# Reshaping a minibinder against a peptidyl-prolyl isomerase

The target is a peptidyl-prolyl cis-trans isomerase from Alphaproteobacteria. Its site is a hydrophobic patch formed by strands and a short helix, bordered by an arginine and by loops rich in acidic residues.

Target sequence: MSTIKNGDIIAMHYTGTLDDGEVFDSSVERDEPLRFTVGEGTLIPGLEKALLGMRAGDTKKITVIPSEAYGEWIEELVRDFPREMFPTDMKLEPGLQFSVGQDDDDSMSATIIEIDGDVITLDANHPLAGENLTFDIKILEVVPDSD

Starting minibinder, 94 residues: SLKKEFKKVFKEFFEFFSNEDKDNVEELEELLKEMSKNLAKFERADQSIRLSINMMLNYLEFLDPDSEEYKKALEEFREEILEELKEKLKKLNQ

Co-folded model of the target and the binder:
Amino acid sequence: MSTIKNGDIIAMHYTGTLDDGEVFDSSVERDEPLRFTVGEGTLIPGLEKALLGMRAGDTKKITVIPSEAYGEWIEELVRDFPREMFPTDMKLEPGLQFSVGQDDDDSMSATIIEIDGDVITLDANHPLAGENLTFDIKILEVVPDSD
Amino acid sequence: SLKKEFKKVFKEFFEFFSNEDKDNVEELEELLKEMSKNLAKFERADQSIRLSINMMLNYLEFLDPDSEEYKKALEEFREEILEELKEKLKKLNQ
């Protein structure tokens, strides 16, 4: 059986967990294997690198650091804004997510994490920024590119 | 060299916003958009100014561009951006 290299099409199951054991994503829970071409940037860099050299039937547990996943958590992306900068008819509550900025090319996602009177605290980090991501992987199928 | 590139970008925008032409509201909005796009290219840079600009641009979309509220909001945003640029440039020189 050939080992996974860039250009191969693979099918795999995975379960992703945070350091506290919380599952943040799982193809097993959806009962739907992930199918993709390796090397096209479909997965976070640390996960895609870890697949190279594996074979069908292989299992692996890896931990991906933030710099090879969704990036470092940036404290300065937690910012306060006055209520007046939000539509007056919008009901604000902690946990509300929305897009900030122009269209697809130049937008940021932000979450309200605190409301204290007229002060609204936004967090514009990716929800998984700063987290180590641990993946339990099982390779189901490898379709070699041009071997 | 990334720190050097950020200093250059921030200095250019600081100088522009300091030399503001109050009669050119459309130019100011376009420069806010351009600044946000330039800051997006520096993903490992401090993105706090980009967040501020995008919130300001979202707010301006709810206002009539010909209104006094729009004009007033742009002037207030100009002052806020100048202060943030000043703070960032101060930190980059430390």
């Amino acid at each position: 059986m050939s080992t996974i290299k860039n250009g191969d099409i693979i099918a795999m199951h995975y379960t992703g967990t945070l350091d506290d054991g919380e599952v943040f994503d799982s193809s097993v829970e959806r009962d739907e294997p992930l199918r993709f071409t390796v090397g096209e940037g479909t997965l976070i860099p640390g996960l895609e690198k870890a697949l190279l050299g594996m074979r069908a039937g292989d299992t692996k547990k890896i931990t991906v650091i933030p710099s090879e996943a969704y990036g470092e958590w940036i404290e300065e992306l937690v910012r306060d804004f006055p209520r007046e900068m939000f539509p007056t008819d919008m009901k604000l509550e902690p946990g509300l997510q929305f897009s900030v900025g122009q269209d697809d090319d130049d937008s940021m996602s932000a979450t309200i994490i605190e409301i204290d009177g007229d002060v609204i605290t936004l967090d514009a980090n990716h929800p998984l920024a700063g987290e180590n991501l641990t993946f339990d992987i099982k390779i189901l199928e490898v379709v070699p590119d041009s071997d | 060299s990334l720190k050097k590139e950020f200093k250059k970008v921030f200095k250019e925008f600081f100088e522009f916003f300091s030399n503001e032409d109050k009669d050119n509201v459309e130019e100011l909005e376009e420069l806010l958009k351009e600044m946000s796009k330039n800051l997006a290219k520096f993903e490992r840079a401090d993105q706090s100014i980009r967040l501020s600009i995008n919130m300001m641009l979202n707010y301006l979309e709810f206002l009539d561009p010909d209104s006094e509220e729009y004009k007033k909001a742009l002037e207030e945003f100009r002052e806020e951006i100048l202060e943030e640029l000043k703070e960032k440039l101060k930190k980059l020189n430390q």

The binder meets the site mainly through helix 3, with support from helices 2 and 4. All structures and outcomes here are computed, not measured. Each round makes one or two swaps in the parent sequence, meaning the best design so far.

## Round 1: Leu51Phe

Binder Leu51, on helix 3, lies against target Arg79, Phe81, Met108 and Ala124. With phenylalanine there, the design ranks about the same, and the parent sequence stays.

The ring also reaches target Leu77, Ala110 and Leu122, but the backbone of binder Ser48 loses its hydrogen bond to target Arg79. The pocket seems to accept extra bulk without rewarding it.

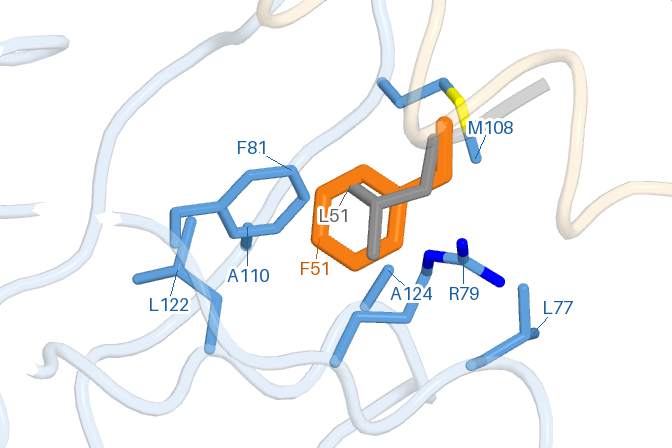
Leu51Phe among target Arg79, Phe81, Met108 and Leu122, with the old side chain gray, the new one orange and target residues blue. Each close-up shows one of several predicted models, with close polar atoms joined by dashes; the text counts only contacts that most of the models share.

## Round 2: Asp46Phe and Phe62Ile

On binder helix 3, Asp46 has no lasting contact with the target, while Phe62 rests on target Pro87. The pair is predicted to bind worse and is dropped.

Phe46 finds no partner, Ile62 still meets Pro87, and binder Lys91 loses its salt bridge to target Glu76. An unburied ring at 46 or a smaller side chain at 62 could be responsible.

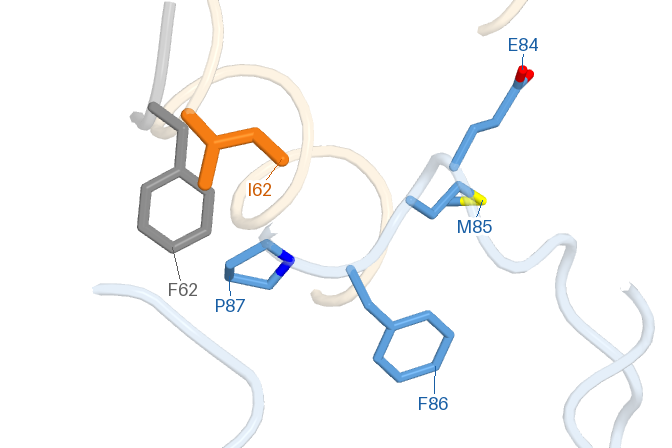
Phe62Ile beside target Met85, Phe86 and Pro87.

## Round 3: Gln47Val and Leu57Phe

Both swaps are on helix 3, where Gln47 grazes target Leu77 and Met108, and Leu57 touches target Gln102. The modelled interaction gets weaker, so neither is kept.

Val47 settles against Leu77 and Phe57 stays on Gln102, while the bridge from binder Lys91 to target Glu76 disappears. The added hydrophobic surface may gain little at these partly polar edges.

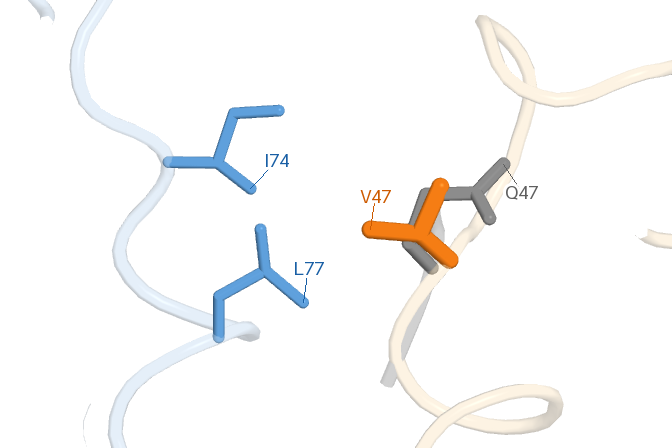
Gln47Val near target Ile74 and Leu77.

## Round 4: Arg50Tyr and Glu84Ser

Binder Arg50, on helix 3, forms a salt bridge with target Asp106 and leans on target Met108. Binder Glu84, on helix 4, pairs with target Arg79. This variant ranks worse and is set aside.

Tyr50 keeps Met108 and hydrogen-bonds to the target backbone at Val100 and Asp106, while Ser84 makes no stable contact. Losing both salt bridges plausibly outweighs the new bonds, though the swaps cannot be separated.

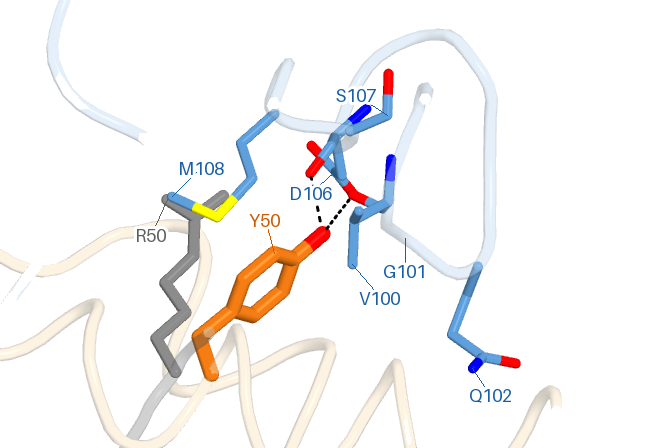
Arg50Tyr with target Val100, Asp106 and Met108.

## Round 5: Asp46Gly

Binder Asp46, which has no regular partner on the target, loses its side chain. Predicted binding is essentially unchanged, and the parent sequence stands.

Gly46 is likewise unengaged. Binder Lys37 gains a salt bridge to target Asp103, and binder Phe77 leaves target Met85. The aspartate at 46 appears dispensable.

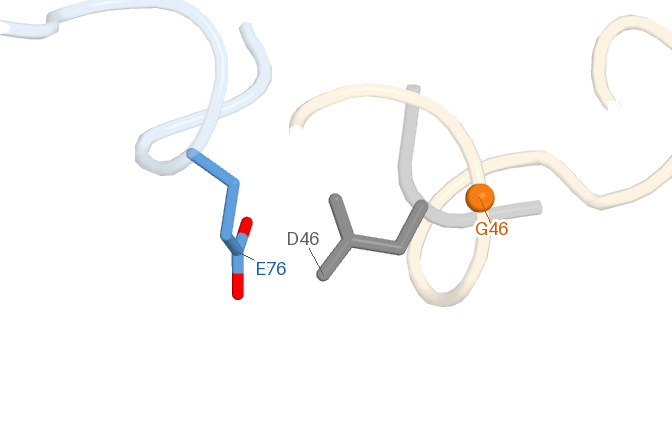
Asp46Gly with target Glu76.

## Round 6: Arg50His and Leu51Glu

These swaps replace the binder arginine that pairs with target Asp106 and the leucine seated against target Phe81 and Met108. By the model, the result is far less likely to bind, and it is discarded.

The variant cannot be placed reliably on the target, so its contacts are unknown. A likely cause is the cost of burying a carboxylate in a hydrophobic pocket, perhaps compounded by removing the arginine's charge.

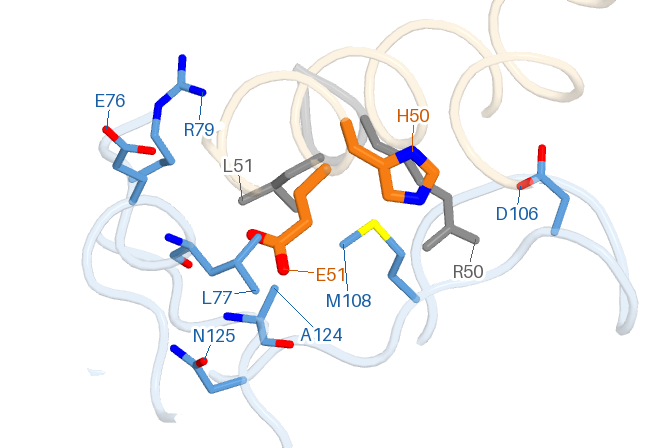
Leu51Glu and Arg50His, laid onto the earlier design's pose, near target Arg79, Asp106, Met108 and Ala124.

## Round 7: Asn54Pro and Phe62Met

Binder Asn54, midway along helix 3, touches target Val100 and Gly101, and binder Phe62 touches target Pro87. The change is computed to be unfavorable and is not carried forward.

Pro54 keeps only Val100, while Met62 meets target Phe86 as well as Pro87. Proline lacks the amide hydrogen that a helix uses, so it may strain the main binding helix, although Met62 could share the blame.

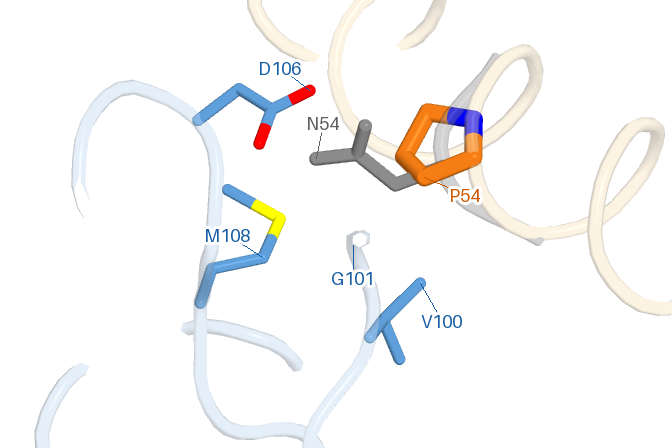
Asn54Pro facing target Val100, Gly101 and Met108.

## Round 8: Glu84Gln

This swap neutralizes binder Glu84, the salt-bridge partner of target Arg79. The ranking hardly moves, and glutamate remains.

Gln84 only brushes Arg79, while binder Glu61 gains a hydrogen bond to target Gln102. The bridge seems to contribute little, which hints that position 50 matters more in round 4.

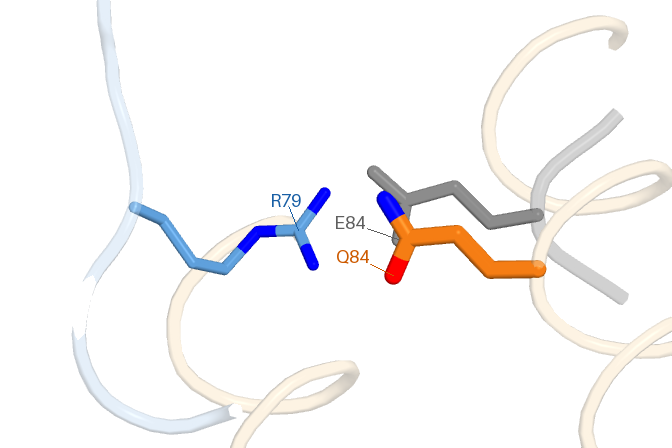
Binder Glu84Gln opposite target Arg79.

## Round 9: Ser52Trp and Asn54Ala

On helix 3, Ser52 hydrogen-bonds to target Arg79, and Asn54 sits against target Val100 and Gly101. Together the swaps rank worse, leaving the parent sequence in place.

Trp52 lies against Arg79 without the hydrogen bond, Ala54 reaches only Val100, and binder Lys91 parts from target Glu76. The lost polar bonds and thinner packing at 54 are both possible causes.

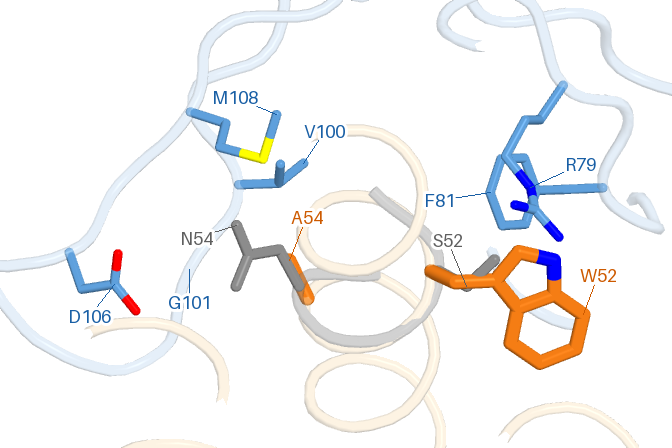
Ser52Trp and Asn54Ala with target Arg79, Phe81, Val100 and Gly101.

## Round 10: Arg50Gln and Met55Phe

Binder Arg50 pairs with target Asp106, and Met55 extends from helix 3 toward target Phe81, Met85, Phe86, Val100 and Leu122. The variant is predicted to bind worse, and both swaps are dropped.

Phe55 keeps those neighbors and adds target Phe98. Gln50 hydrogen-bonds to the Asp106 backbone in place of the salt bridge. The missing charge, or crowding by the rigid ring, may outweigh the wider contact.

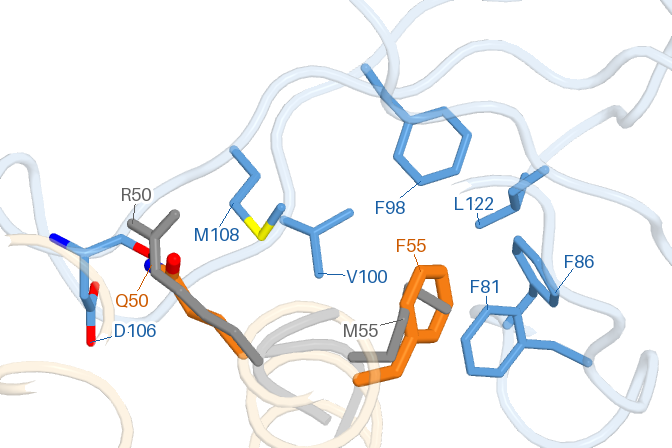
Met55Phe and Arg50Gln with target Phe81, Phe98, Asp106 and Met108.

## Round 11: Asn54Leu and Met55Val

Binder Asn54 presents a polar amide to target Val100 and Gly101, while binder Met55 occupies the patch around target Phe81. The modelled interaction gets stronger, and this variant becomes the parent sequence.

Leu54 holds the old contacts and extends to target Ser107 and Met108. Val55 retains target Phe81, Met85 and Val100 but gives up Phe86 and Leu122. Leucine probably matches this nonpolar surface better than asparagine and covers more than alanine or proline, though neither swap is tested alone.

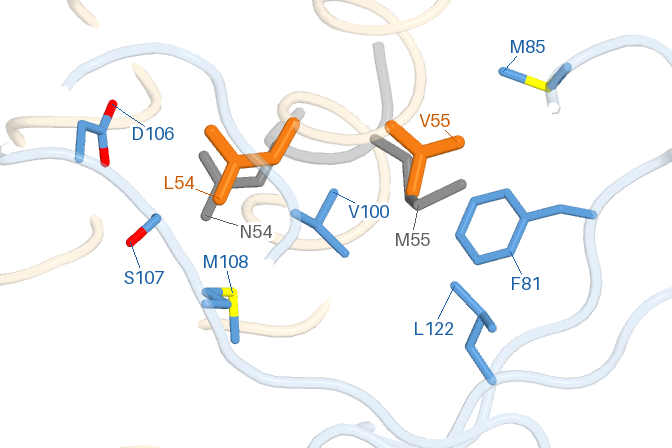
Asn54Leu and Met55Val against target Phe81, Met85, Val100 and Met108.

## Round 12: Arg44Gln

In the new parent sequence, Arg44 on helix 3 touches target Ile74 and hydrogen-bonds to target Asn125 and the backbone of target Glu72. The swap is computed to be roughly neutral and is not adopted.

Gln44 maintains none of these contacts. They may be worth little because water competes well for polar groups at an interface's rim.

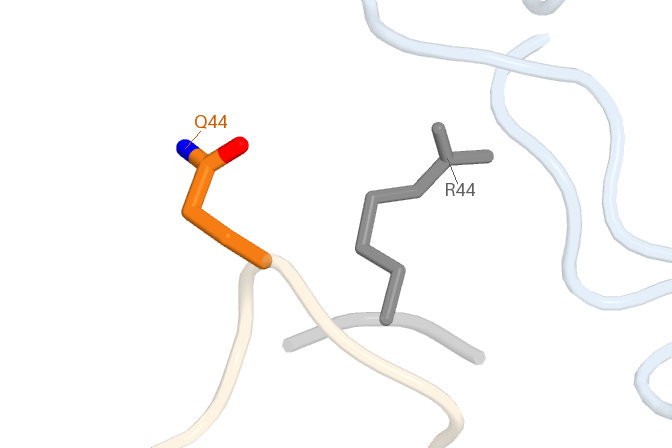
Arg44Gln, with the old binder laid onto the new pose and no target residue close enough to draw.

## Round 13: Ser36Arg

Binder Ser36, on helix 2, hydrogen-bonds to target Asp106. Arginine here makes the design less likely to bind, by the model, so serine stays.

Arg36 bonds to target Gln102 instead, and Asp106 also loses its contact with binder Lys37 and its salt bridge with binder Arg50. The long side chain seems to disrupt the arrangement around this aspartate, despite its complementary charge.

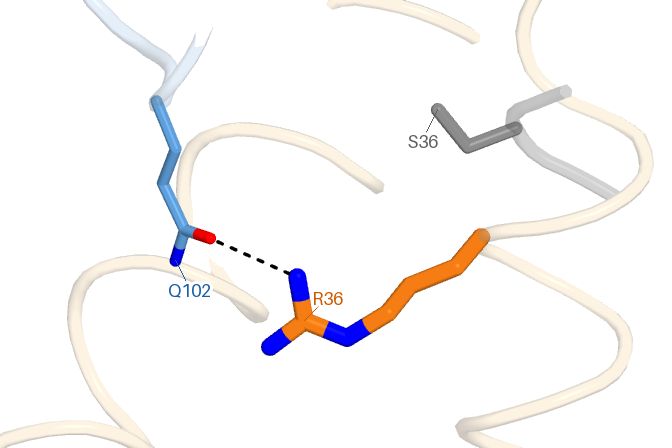
Ser36Arg near target Gln102, with the old binder laid onto the new pose.

## Round 14: Lys22Pro

Lys22 lies in a binder loop and makes no persistent contact with the target. The proline variant ranks better and becomes the parent sequence.

Pro22 also stays off the target, though binder Lys37 gains a salt bridge to target Asp105. Direct contacts do not explain the result; proline may stiffen the loop and help position the helices.

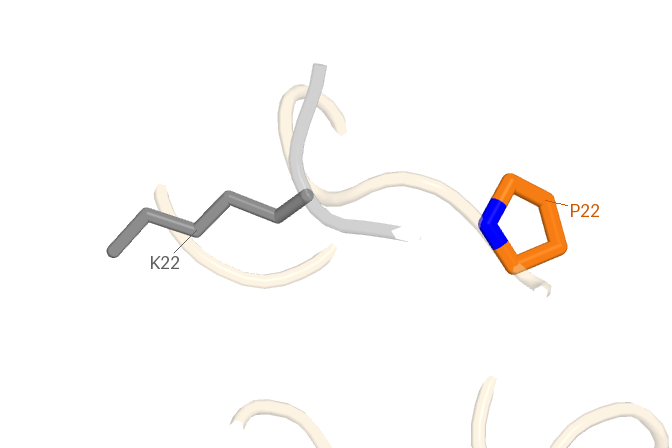
Lys22Pro, with the old binder laid onto the new pose and no target residue near enough to show.

## Round 15: Met56Phe

Binder Met56, on helix 3, rests against target Met85. Phenylalanine ranks about level with it, so the parent sequence is unchanged.

The ring only skims Met85, and the bridge from binder Lys37 to target Asp105 goes. Close packing at 56 apparently matters little.

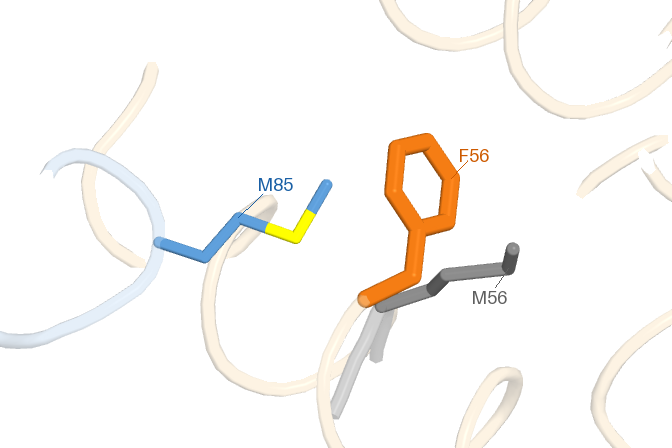
Met56Phe beside target Met85.

## Round 16: Arg50Lys and Leu54Glu

Binder Arg50 now bonds to the backbone of target Ser107 as well as engaging target Asp106 and Met108. Binder Leu54 covers those same residues, plus target Val100 and Gly101. The pair of swaps is computed to be unfavorable and is rejected.

Lys50 keeps Met108 but trades the Asp106 salt bridge for a backbone hydrogen bond. Glu54 leaves Asp106, Ser107 and Met108 and bonds to the backbone of target Gln102. Binder Ser36 and Lys37 also lose Asp106. The acidic loop may repel glutamate, and lysine may not reproduce arginine's geometry.

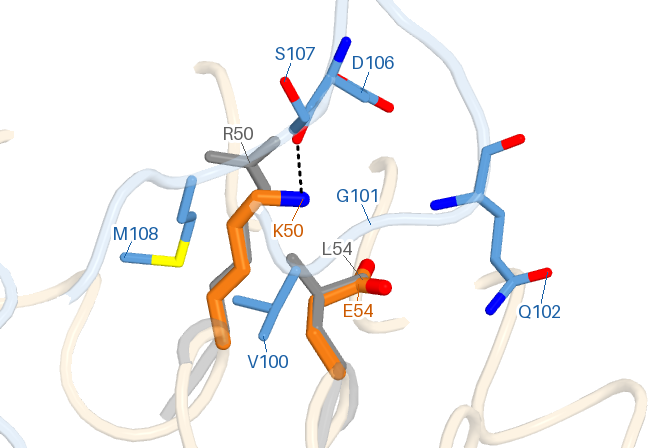
Arg50Lys and Leu54Glu with target Val100, Gln102, Asp106 and Met108.

## Round 17: Ser48Gly and Ile49Val

On helix 3, Ser48 touches target Glu76, and Ile49 makes glancing contact with target Arg79. The variant is predicted to bind better, and both swaps are kept.

The Gly48 backbone hydrogen-bonds to Arg79, as Ser48 does in the starting design, while Val49 remains marginal. Binder Ala45 now meets Glu76, and binder Leu51 exchanges target Arg79 and Ala124 for Val100. Smaller side chains may let the helix settle closer, but neither swap can be credited alone.

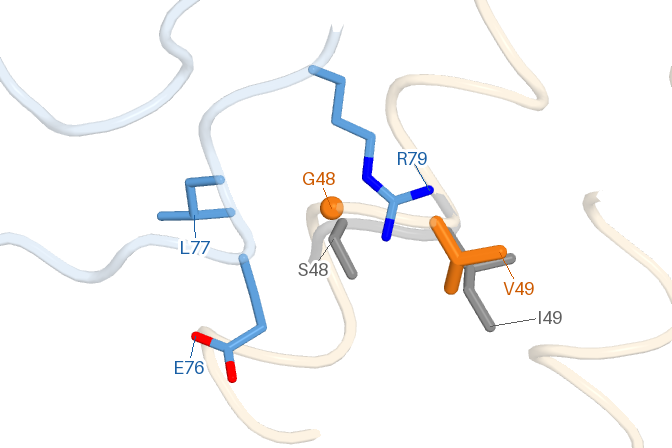
Ser48Gly and Ile49Val near target Glu76, Leu77 and Arg79.

## The resulting design

The best design overall comes from round 17 and carries Lys22Pro, Ser48Gly, Ile49Val, Asn54Leu and Met55Val. It ranks far better than the start, and its interface is predicted with confidence.

Final sequence: SLKKEFKKVFKEFFEFFSNEDPDNVEELEELLKEMSKNLAKFERADQGVRLSILVMLNYLEFLDPDSEEYKKALEEFREEILEELKEKLKKLNQ

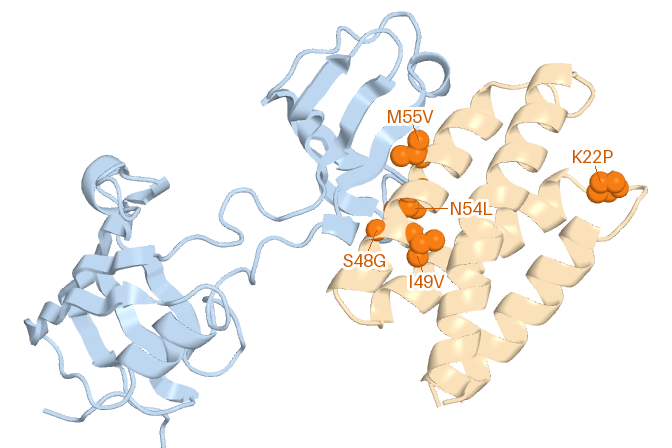
The whole final complex, with the target pale blue, the binder pale orange and side chains that differ from the start as orange spheres.

## What this target wants from a binder

The predictions favor a helix with a moderately sized aliphatic face: binder Leu51, Leu54 and Val55 over target Phe81, Met85, Val100, Met108 and Leu122. Phenylalanine at binder position 51 or 56 is tolerated but adds no clear benefit.

Polar contacts flank this core. Binder Ser36 and Arg50 hold target Asp106, and every variant replacing Arg50 ranks worse, though each carries a second swap. Binder Ser52 and the Gly48 backbone hold target Arg79, with smaller residues at 48 and 49 favored as a pair. Away from the interface, proline is favored at binder position 22. The contacts of binder Arg44 and Glu84 appear optional.

The predictions argue against arginine at binder position 36 and, on the evidence of paired swaps only, against glutamate at 51 or 54, proline or alanine at 54, and tryptophan at 52.